# Fitting a helical minibinder to the loops of Gsl3083

The target is the Gsl3083 protein from Gloeobacterales, possibly a single domain of it. The site is built largely from loops, where aromatic rings, prolines and aliphatic side chains lie among polar groups and exposed backbone. The chemical problem is to cover the greasy parts of this uneven surface without leaving its polar atoms short of partners.

Target sequence: MNQREFQKRLKALSDAQEGKFGYPFVSLRAIGEAFGLNTEQLTRYIEVEREAGRVVMNPIDEKTEENLPATLPALHLNDPDGTVHAYVSLALKP

Starting binder, 85 residues: MSKKEIKKIQKQAKKVIKELEELFKELEKYEIETEEKYLLKAIKYYVKMIKKKLKTGDTENLEPDLEDLYVILDSVKNLVKKVKQ

Folding the sequences together gives this model.
Amino acid sequence: MNQREFQKRLKALSDAQEGKFGYPFVSLRAIGEAFGLNTEQLTRYIEVEREAGRVVMNPIDEKTEENLPATLPALHLNDPDGTVHAYVSLALKP
Amino acid sequence: MSKKEIKKIQKQAKKVIKELEELFKELEKYEIETEEKYLLKAIKYYVKMIKKKLKTGDTENLEPDLEDLYVILDSVKNLVKKVKQ
Repeated sequence: MNQREFQKRLKALSDAQEGKFGYPFVSLRAIGEAFGLNTEQLTRYIEVEREAGRVVMNPIDEKTEENLPATLPALHLNDPDGTVHAYVSLALKP
Repeated sequence: MSKKEIKKIQKQAKKVIKELEELFKELEKYEIETEEKYLLKAIKYYVKMIKKKLKTGDTENLEPDLEDLYVILDSVKNLVKKVKQ
């Protein structure tokens, strides 16, 4: 799956979820499951989208990460300053 | 970016954060499903990080941070509307 196809599928997933729940943030677990992507594959696609400024990503603190349910795994991403943060969700920018 | 533009964006960001903090308090009155609760925790943490940057005068990524705050504000407003129904 190329990056353009990822963008289209992500938009469709986001629209379907928002229509269902009224909440535009999509869990990274839901994206990985819907697209059949492992952690490494998913991380690469999401890093491109974040660098392009097309998504909002919200890091979690260490305490929240420790208490995450097994059904909501976090992704670890490198920020531009070299810091690694954990993430569980994103929202598409309009 | 000029000092005037920076001050304007900082003021806008502080206003959005204040509105978000009021909405977060409103949400405490309602039961939120487990997955959404953790996503909301991530949102709250990110807003807190941006608020800290504003307090310390860190203007790196000021405009992207404001853009993110507007997306977050819209999302949280929609969540509040849904839980009130």

The binder presents its second helix (interface positions 35 to 49) and its third (67 to 82). Every structure here is computed, and each effect reflects how a prediction rates the interface, not a measurement. Each variant is built from and compared with the best design so far, the incumbent. Substitutions are always in the binder.

## 1. L39F

L39F, in the second helix, increases predicted affinity. Leucine touches the target's Ser27 and Ser89; phenylalanine keeps both and also reaches Tyr23, Phe25, Leu72 and Val88. The ring probably buries more hydrophobic surface, enough to outweigh the loss of hydrogen bonds from binder Tyr38 and Lys82 to the target backbone. Phe39 is carried forward.

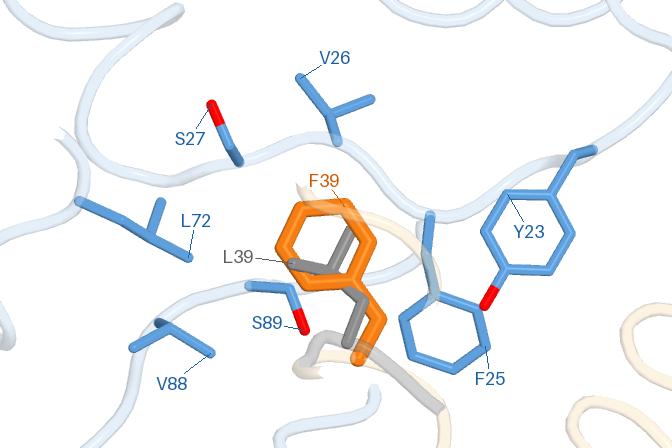
L39F beside target Tyr23, Phe25, Ser27, Leu72, Val88 and Ser89, with the old side chain gray, the new one orange and the target blue. Dashes in these pictures mark polar contacts in a single prediction; the text follows the consensus of the predictions, so the two can differ.

## 2. E36R and Y38P

Together, E36R and Y38P come out far behind in the prediction, and the binder has no reliable placement. In the incumbent, Glu36 lies against target Tyr23, while Tyr38 covers Leu68, Pro69 and Leu72. Proline removes that ring and tends to disrupt a helix, so it is the likelier culprit, but the charge reversal at 36 cannot be cleared.

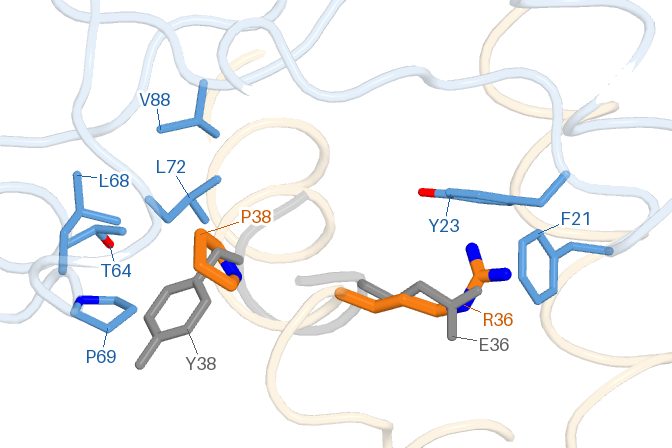
E36R and Y38P overlaid on the earlier pose, near target Tyr23, Leu68, Pro69 and Leu72.

## 3. I43Y

The modelled interaction gets much weaker with I43Y. Ile43, a turn beyond Phe39, rests on target Phe25, and with tyrosine the prediction finds no convincing complex. A rigid ring with a polar tip may be too bulky for this space.

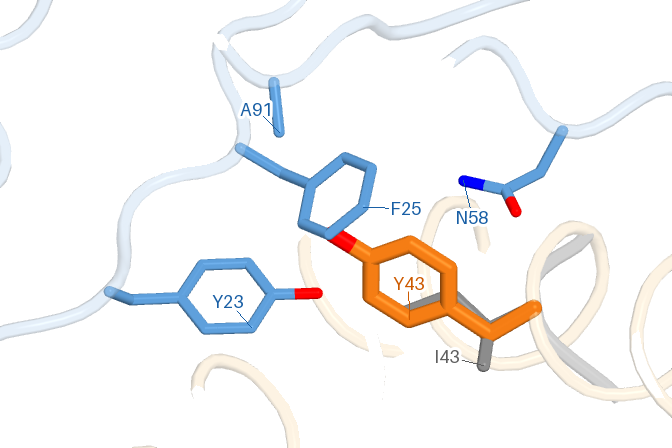
I43Y overlaid on the earlier pose, with target Tyr23, Phe25, Asn58 and Ala91.

## 4. F39I

F39I leaves predicted affinity about the same. Isoleucine retains target Phe25, Ser27 and Ser89 but gives up Tyr23, Leu72 and Val88. Meanwhile binder Glu35 gains a hydrogen bond to Ser27, and Tyr38 reaches Thr64, which may compensate. Aromaticity is apparently not essential here, though the incumbent keeps Phe39.

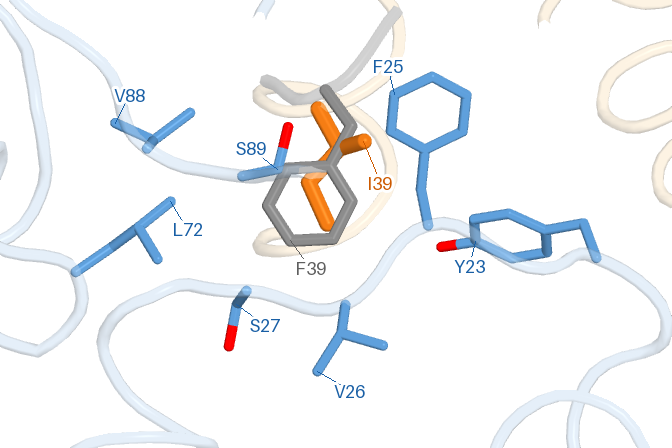
F39I among target Tyr23, Phe25, Ser27, Leu72, Val88 and Ser89.

## 5. I43M and L79Y

Pairing I43M with L79Y makes no appreciable difference in the prediction. Met43 meets target Phe25 as isoleucine does, and Tyr79, in the third helix, takes over leucine's contact with Tyr23. Hydrogen bonds appear from binder Glu36 to Tyr23 and from Tyr38 to the Asn67 backbone, without net benefit. Both substitutions seem tolerated, although opposing effects could cancel, and neither is kept.

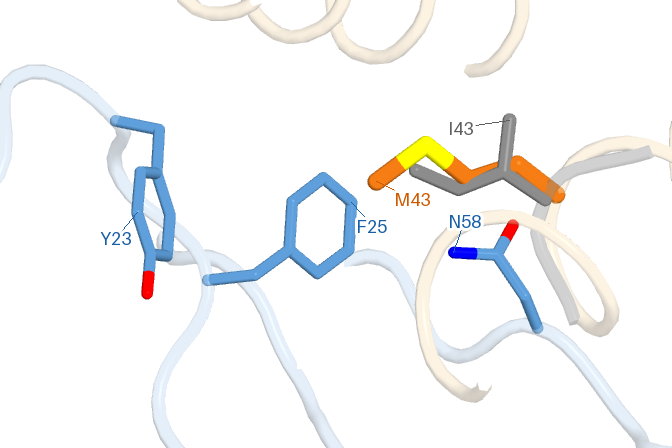
I43M with target Tyr23, Phe25 and Asn58.

## 6. Y46V

Y46V is predicted to weaken binding sharply. Tyr46, late in the second helix, leans on target Asn58 and Pro59; with valine, the docking becomes uncertain. A short, branched hydrocarbon may fit this loop poorly, and it offers the asparagine amide no polar partner.

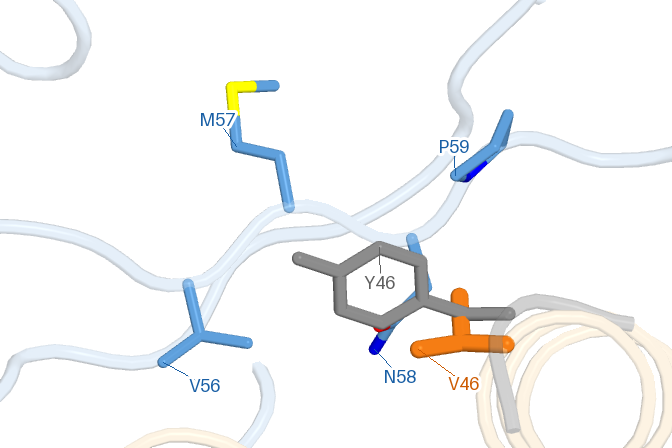
Y46V beside target Val56, Met57, Asn58 and Pro59.

## 7. V71K and K82V

Predicted affinity drops steeply with V71K and K82V, both in the third helix, and no dependable pose remains. In the incumbent, Val71 contacts target Val56, whereas Lys82 only grazes Phe21. Putting a charge against Val56, and near target Lys93, looks the more damaging move, but the pair does not separate the two effects.

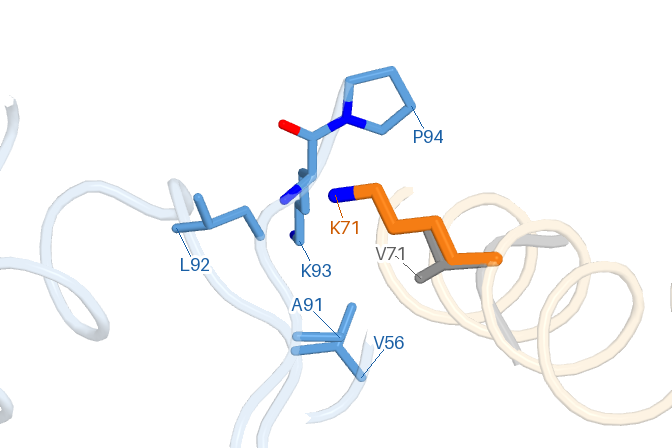
V71K overlaid on the earlier pose, near target Val56, Ala91, Leu92, Lys93 and Pro94.

## 8. Y38K

With Y38K alone, the design falls far behind in the prediction. The tyrosine's contacts with target Leu68, Pro69 and Leu72 go, along with any well-defined complex. Lysine has a hydrocarbon stem, but a flexible, charged chain is presumably a poor replacement for a flat ring on this hydrophobic patch.

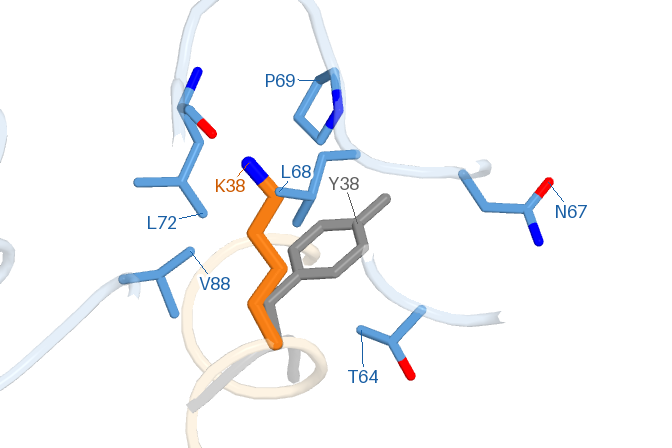
Y38K overlaid on the earlier pose, with target Thr64, Asn67, Leu68, Pro69 and Leu72.

## 9. V71T

V71T makes the modelled interaction far weaker, and the binder's position is no longer secure. Threonine has nearly the shape of valine, with a hydroxyl replacing a methyl group. That suggests the contact with target Val56 depends on nonpolar character, which would fit the lysine variant too.

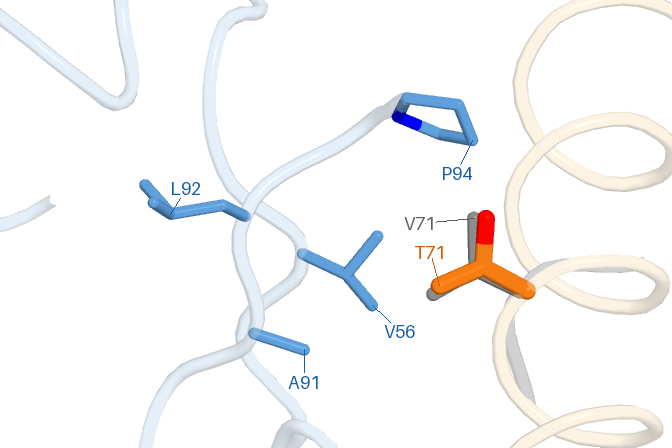
V71T beside target Val56, Ala91, Leu92 and Pro94.

## 10. I43V

I43V brings a large decrease in predicted affinity. Valine is just one carbon smaller than the isoleucine that meets target Phe25, yet the prediction cannot settle on a pose. With methionine apparently tolerated and tyrosine not, position 43 seems to need enough reach to touch Phe25 without the bulk of a ring.

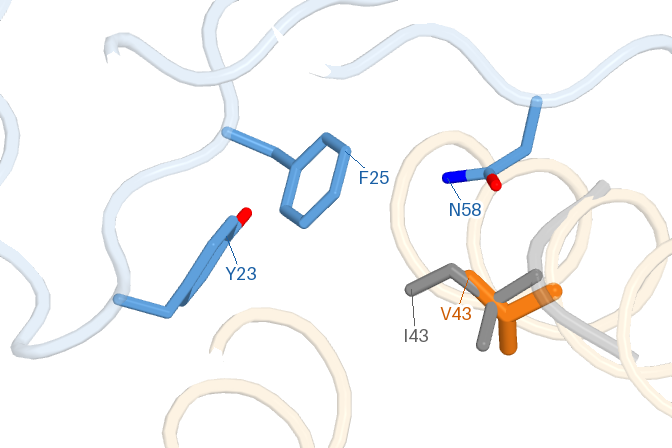
I43V with target Tyr23, Phe25 and Asn58.

## 11. E35M

E35M, early in the second helix, is predicted to weaken binding greatly and yields no trustworthy complex. In the incumbent, Glu35 touches target Leu72, a contact that methionine ought to suit, so packing alone does not explain the result. A polar tip may matter, since in the starting design this glutamate also pairs with target Ser27 and Arg29.

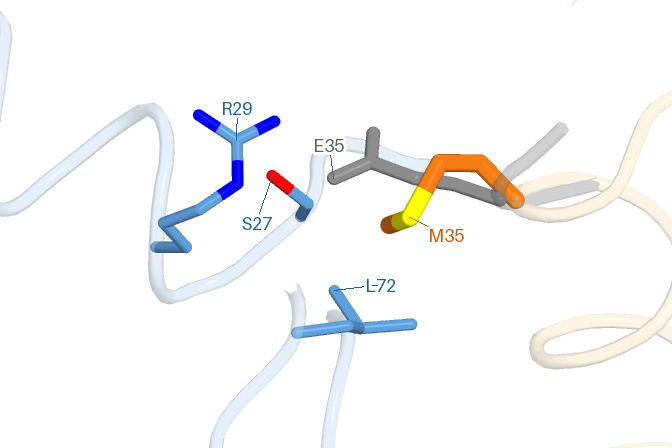
E35M overlaid on the earlier pose, near target Ser27, Arg29 and Leu72.

## 12. Y46N

Y46N comes out ahead in the prediction. Asparagine preserves tyrosine's contacts with target Asn58 and Pro59 and adds a hydrogen bond to Asn58. Since valine is similarly small and fares so poorly, the gain probably comes from the well-placed amide rather than from reduced size. Asn46 joins Phe39 in the incumbent.

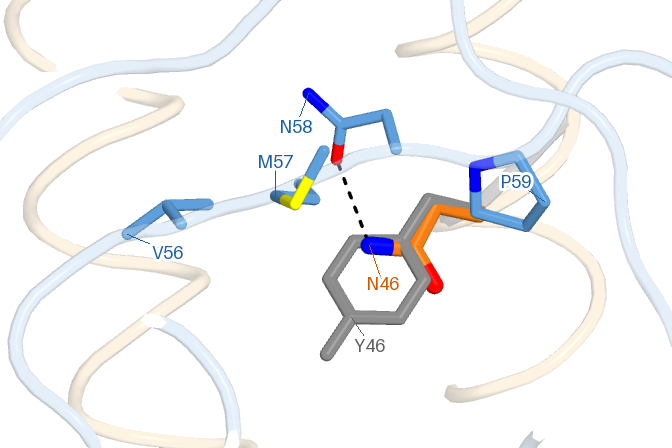
Y46N beside target Val56, Met57, Asn58 and Pro59.

## 13. Y38W

The modelled interaction weakens severely with Y38W, leaving the binding mode unresolved. Tyrosine lies across target Leu68, Pro69 and Leu72, and tryptophan might be expected to do the same. Aromatic character is evidently not enough; the indole may be too wide, or may present its polar group in the wrong place.

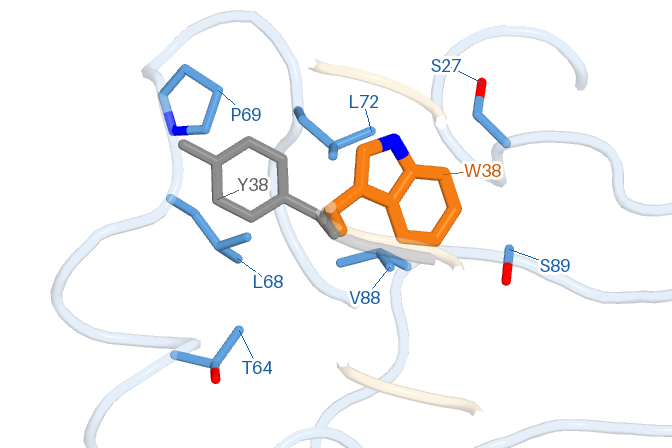
Y38W overlaid on the earlier pose, with target Thr64, Leu68, Pro69, Leu72 and Val88.

## 14. E35Q and E36Q

Combining E35Q and E36Q is predicted to strengthen binding. In the current incumbent, Glu35 forms a salt bridge with target Arg29; Gln35 loses it but stays against Leu72. Gln36 contacts Tyr23, where Glu36 now has no consistent partner. Binder Tyr38 also gains contact with Thr64 and Asn67, including a hydrogen bond to the Asn67 backbone.

Neutral amides may be easier than carboxylates to bring against these largely nonpolar side chains, though neither substitution can take the credit alone. Both are carried forward.

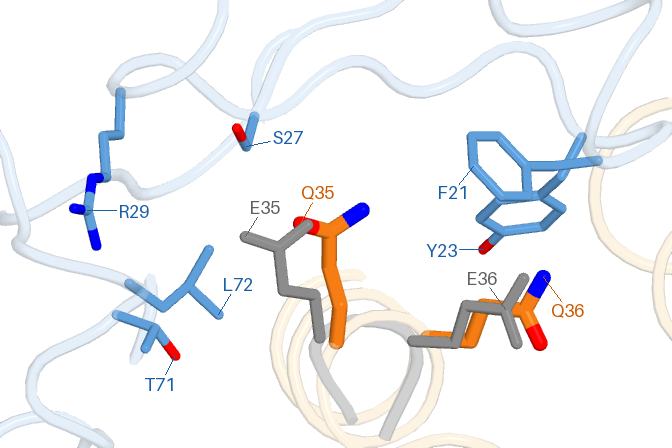
E35Q and E36Q near target Phe21, Tyr23, Ser27, Arg29 and Leu72.

## 15. E67Q

E67Q, the same exchange in the third helix, lowers predicted affinity drastically and leaves the pose in doubt. Glu67 forms a salt bridge with target Lys93, which a neutral amide cannot reproduce. Because size and shape hardly change, the charge itself seems to matter here.

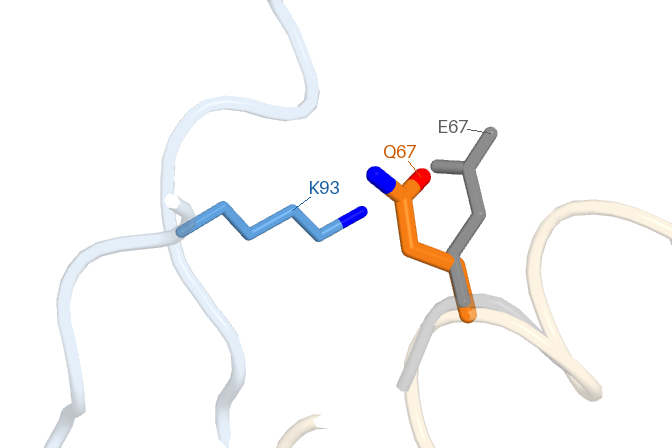
E67Q overlaid on the earlier pose, beside target Lys93.

## 16. Q36S

Q36S puts the design a long way behind in the prediction, with no clear docking arrangement. Gln36 rests against target Tyr23, and serine is probably too short to reach it. Earlier designs hold their pose even when Glu36 makes no steady contact, however, so this is an incomplete explanation; serine's lower helix propensity may contribute.

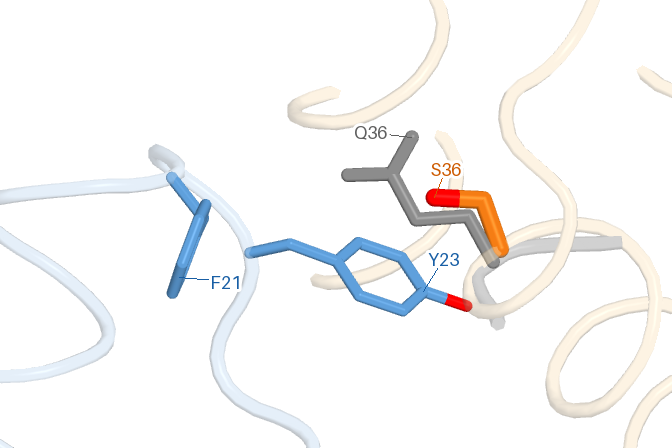
Q36S overlaid on the earlier pose, with target Phe21 and Tyr23.

## 17. Y38F and I72V

Y38F with I72V makes the modelled interaction much weaker, and the binder adopts a different pose. Tyr38 spans target Thr64, Asn67, Leu68, Pro69 and Leu72 and hydrogen-bonds to the Asn67 backbone, whereas Phe38 has no lasting target contact. Binder position 72, in the third helix, moves from target Val56 to Tyr23. The missing hydroxyl, the shorter aliphatic side chain or both could be responsible.

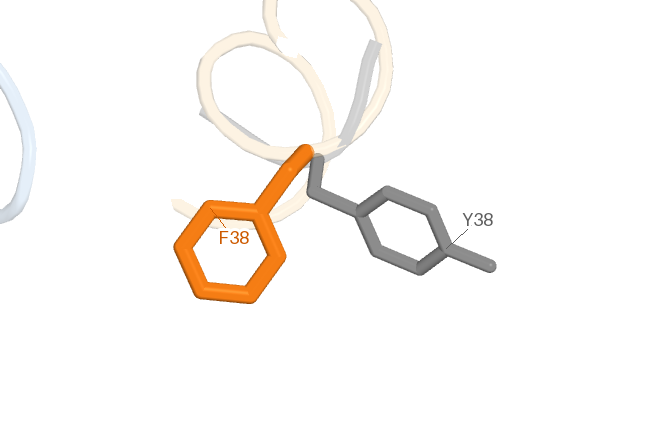
Y38F with the old binder laid onto the new pose, where no target residue is close enough to draw.

## 18. Q35V

Predicted affinity decreases with Q35V. Glutamine reaches target Leu72, while valine makes no persistent contact with the target. Methionine has the length and is also unfavorable, so the position seems to prefer reach combined with a polar end, which glutamate and glutamine both supply.

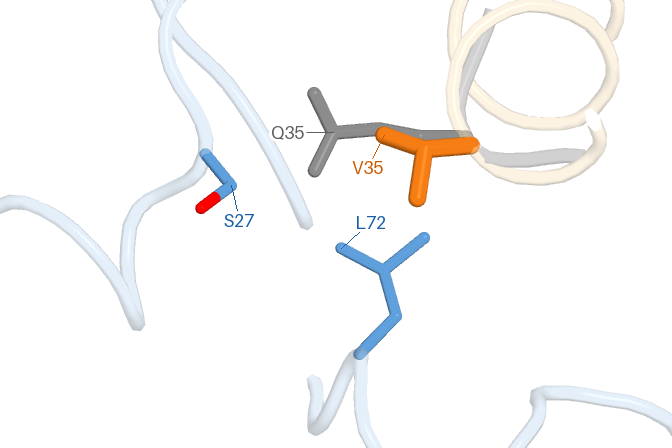
Q35V near target Ser27 and Leu72.

## 19. Y45K

Y45K is predicted to weaken binding considerably. Tyr45, in the second helix, covers target Pro59, Ile60 and Asp61; lysine holds none of these contacts, and the binder docks differently. One might expect it to pair with Asp61, but the ring's broad contact with the loop appears to be worth more.

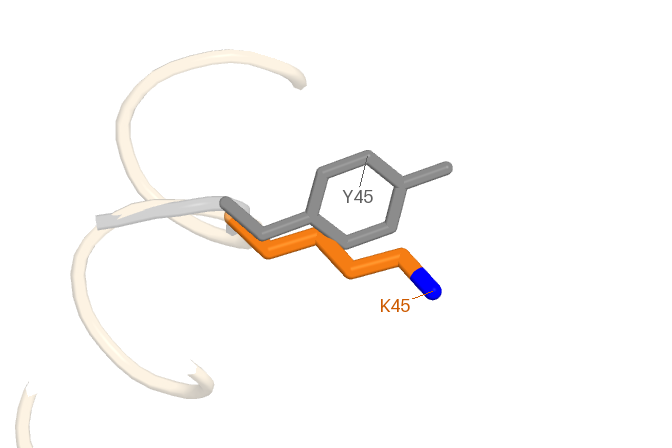
Y45K with the old binder laid onto the new pose, where no target residue is close enough to draw.

## The resulting design

The best design is variant 14, carrying E35Q, E36Q, L39F and Y46N, all in the second helix. It comes out far ahead of the starting binder in the prediction, and its interface is modelled with confidence.

Final sequence: MSKKEIKKIQKQAKKVIKELEELFKELEKYEIETQQKYFLKAIKYNVKMIKKKLKTGDTENLEPDLEDLYVILDSVKNLVKKVKQ

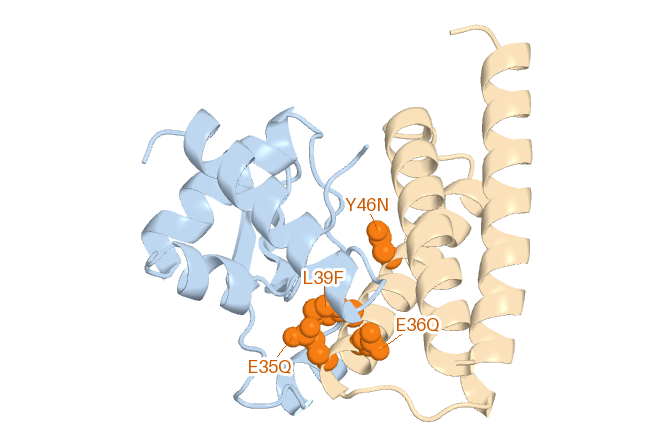
The final complex, with the target pale blue, the binder pale orange and the side chains that differ from the start as orange spheres.

## What this target wants

The predictions favor closely fitted nonpolar contacts. Binder position 39 does well with phenylalanine, or about equally with isoleucine, beside target Phe25, Ser27 and Ser89. Position 43 wants isoleucine, or possibly methionine, against Phe25. Val71 and Ile72 cover target Val56, with position 71 apparently needing to stay nonpolar. Tyrosine is favored at 38, across the target's Thr64 to Leu72 stretch, and at 45, over Pro59 to Asp61.

Among polar groups, the predictions favor asparagine at 46 to hydrogen-bond with target Asn58, and glutamines together at 35 and 36, against Leu72 and Tyr23. Position 67 should keep its negative charge for target Lys93, which binder Asp68 also engages.

The predictions argue against shortening the side chains at 35, 36 or 43, a hydrophobic residue at 35, valine at 46, larger rings at 38 or tyrosine at 43, and lysine in place of either interface tyrosine. Even a single methyl group or charge can decide whether the modelled complex holds.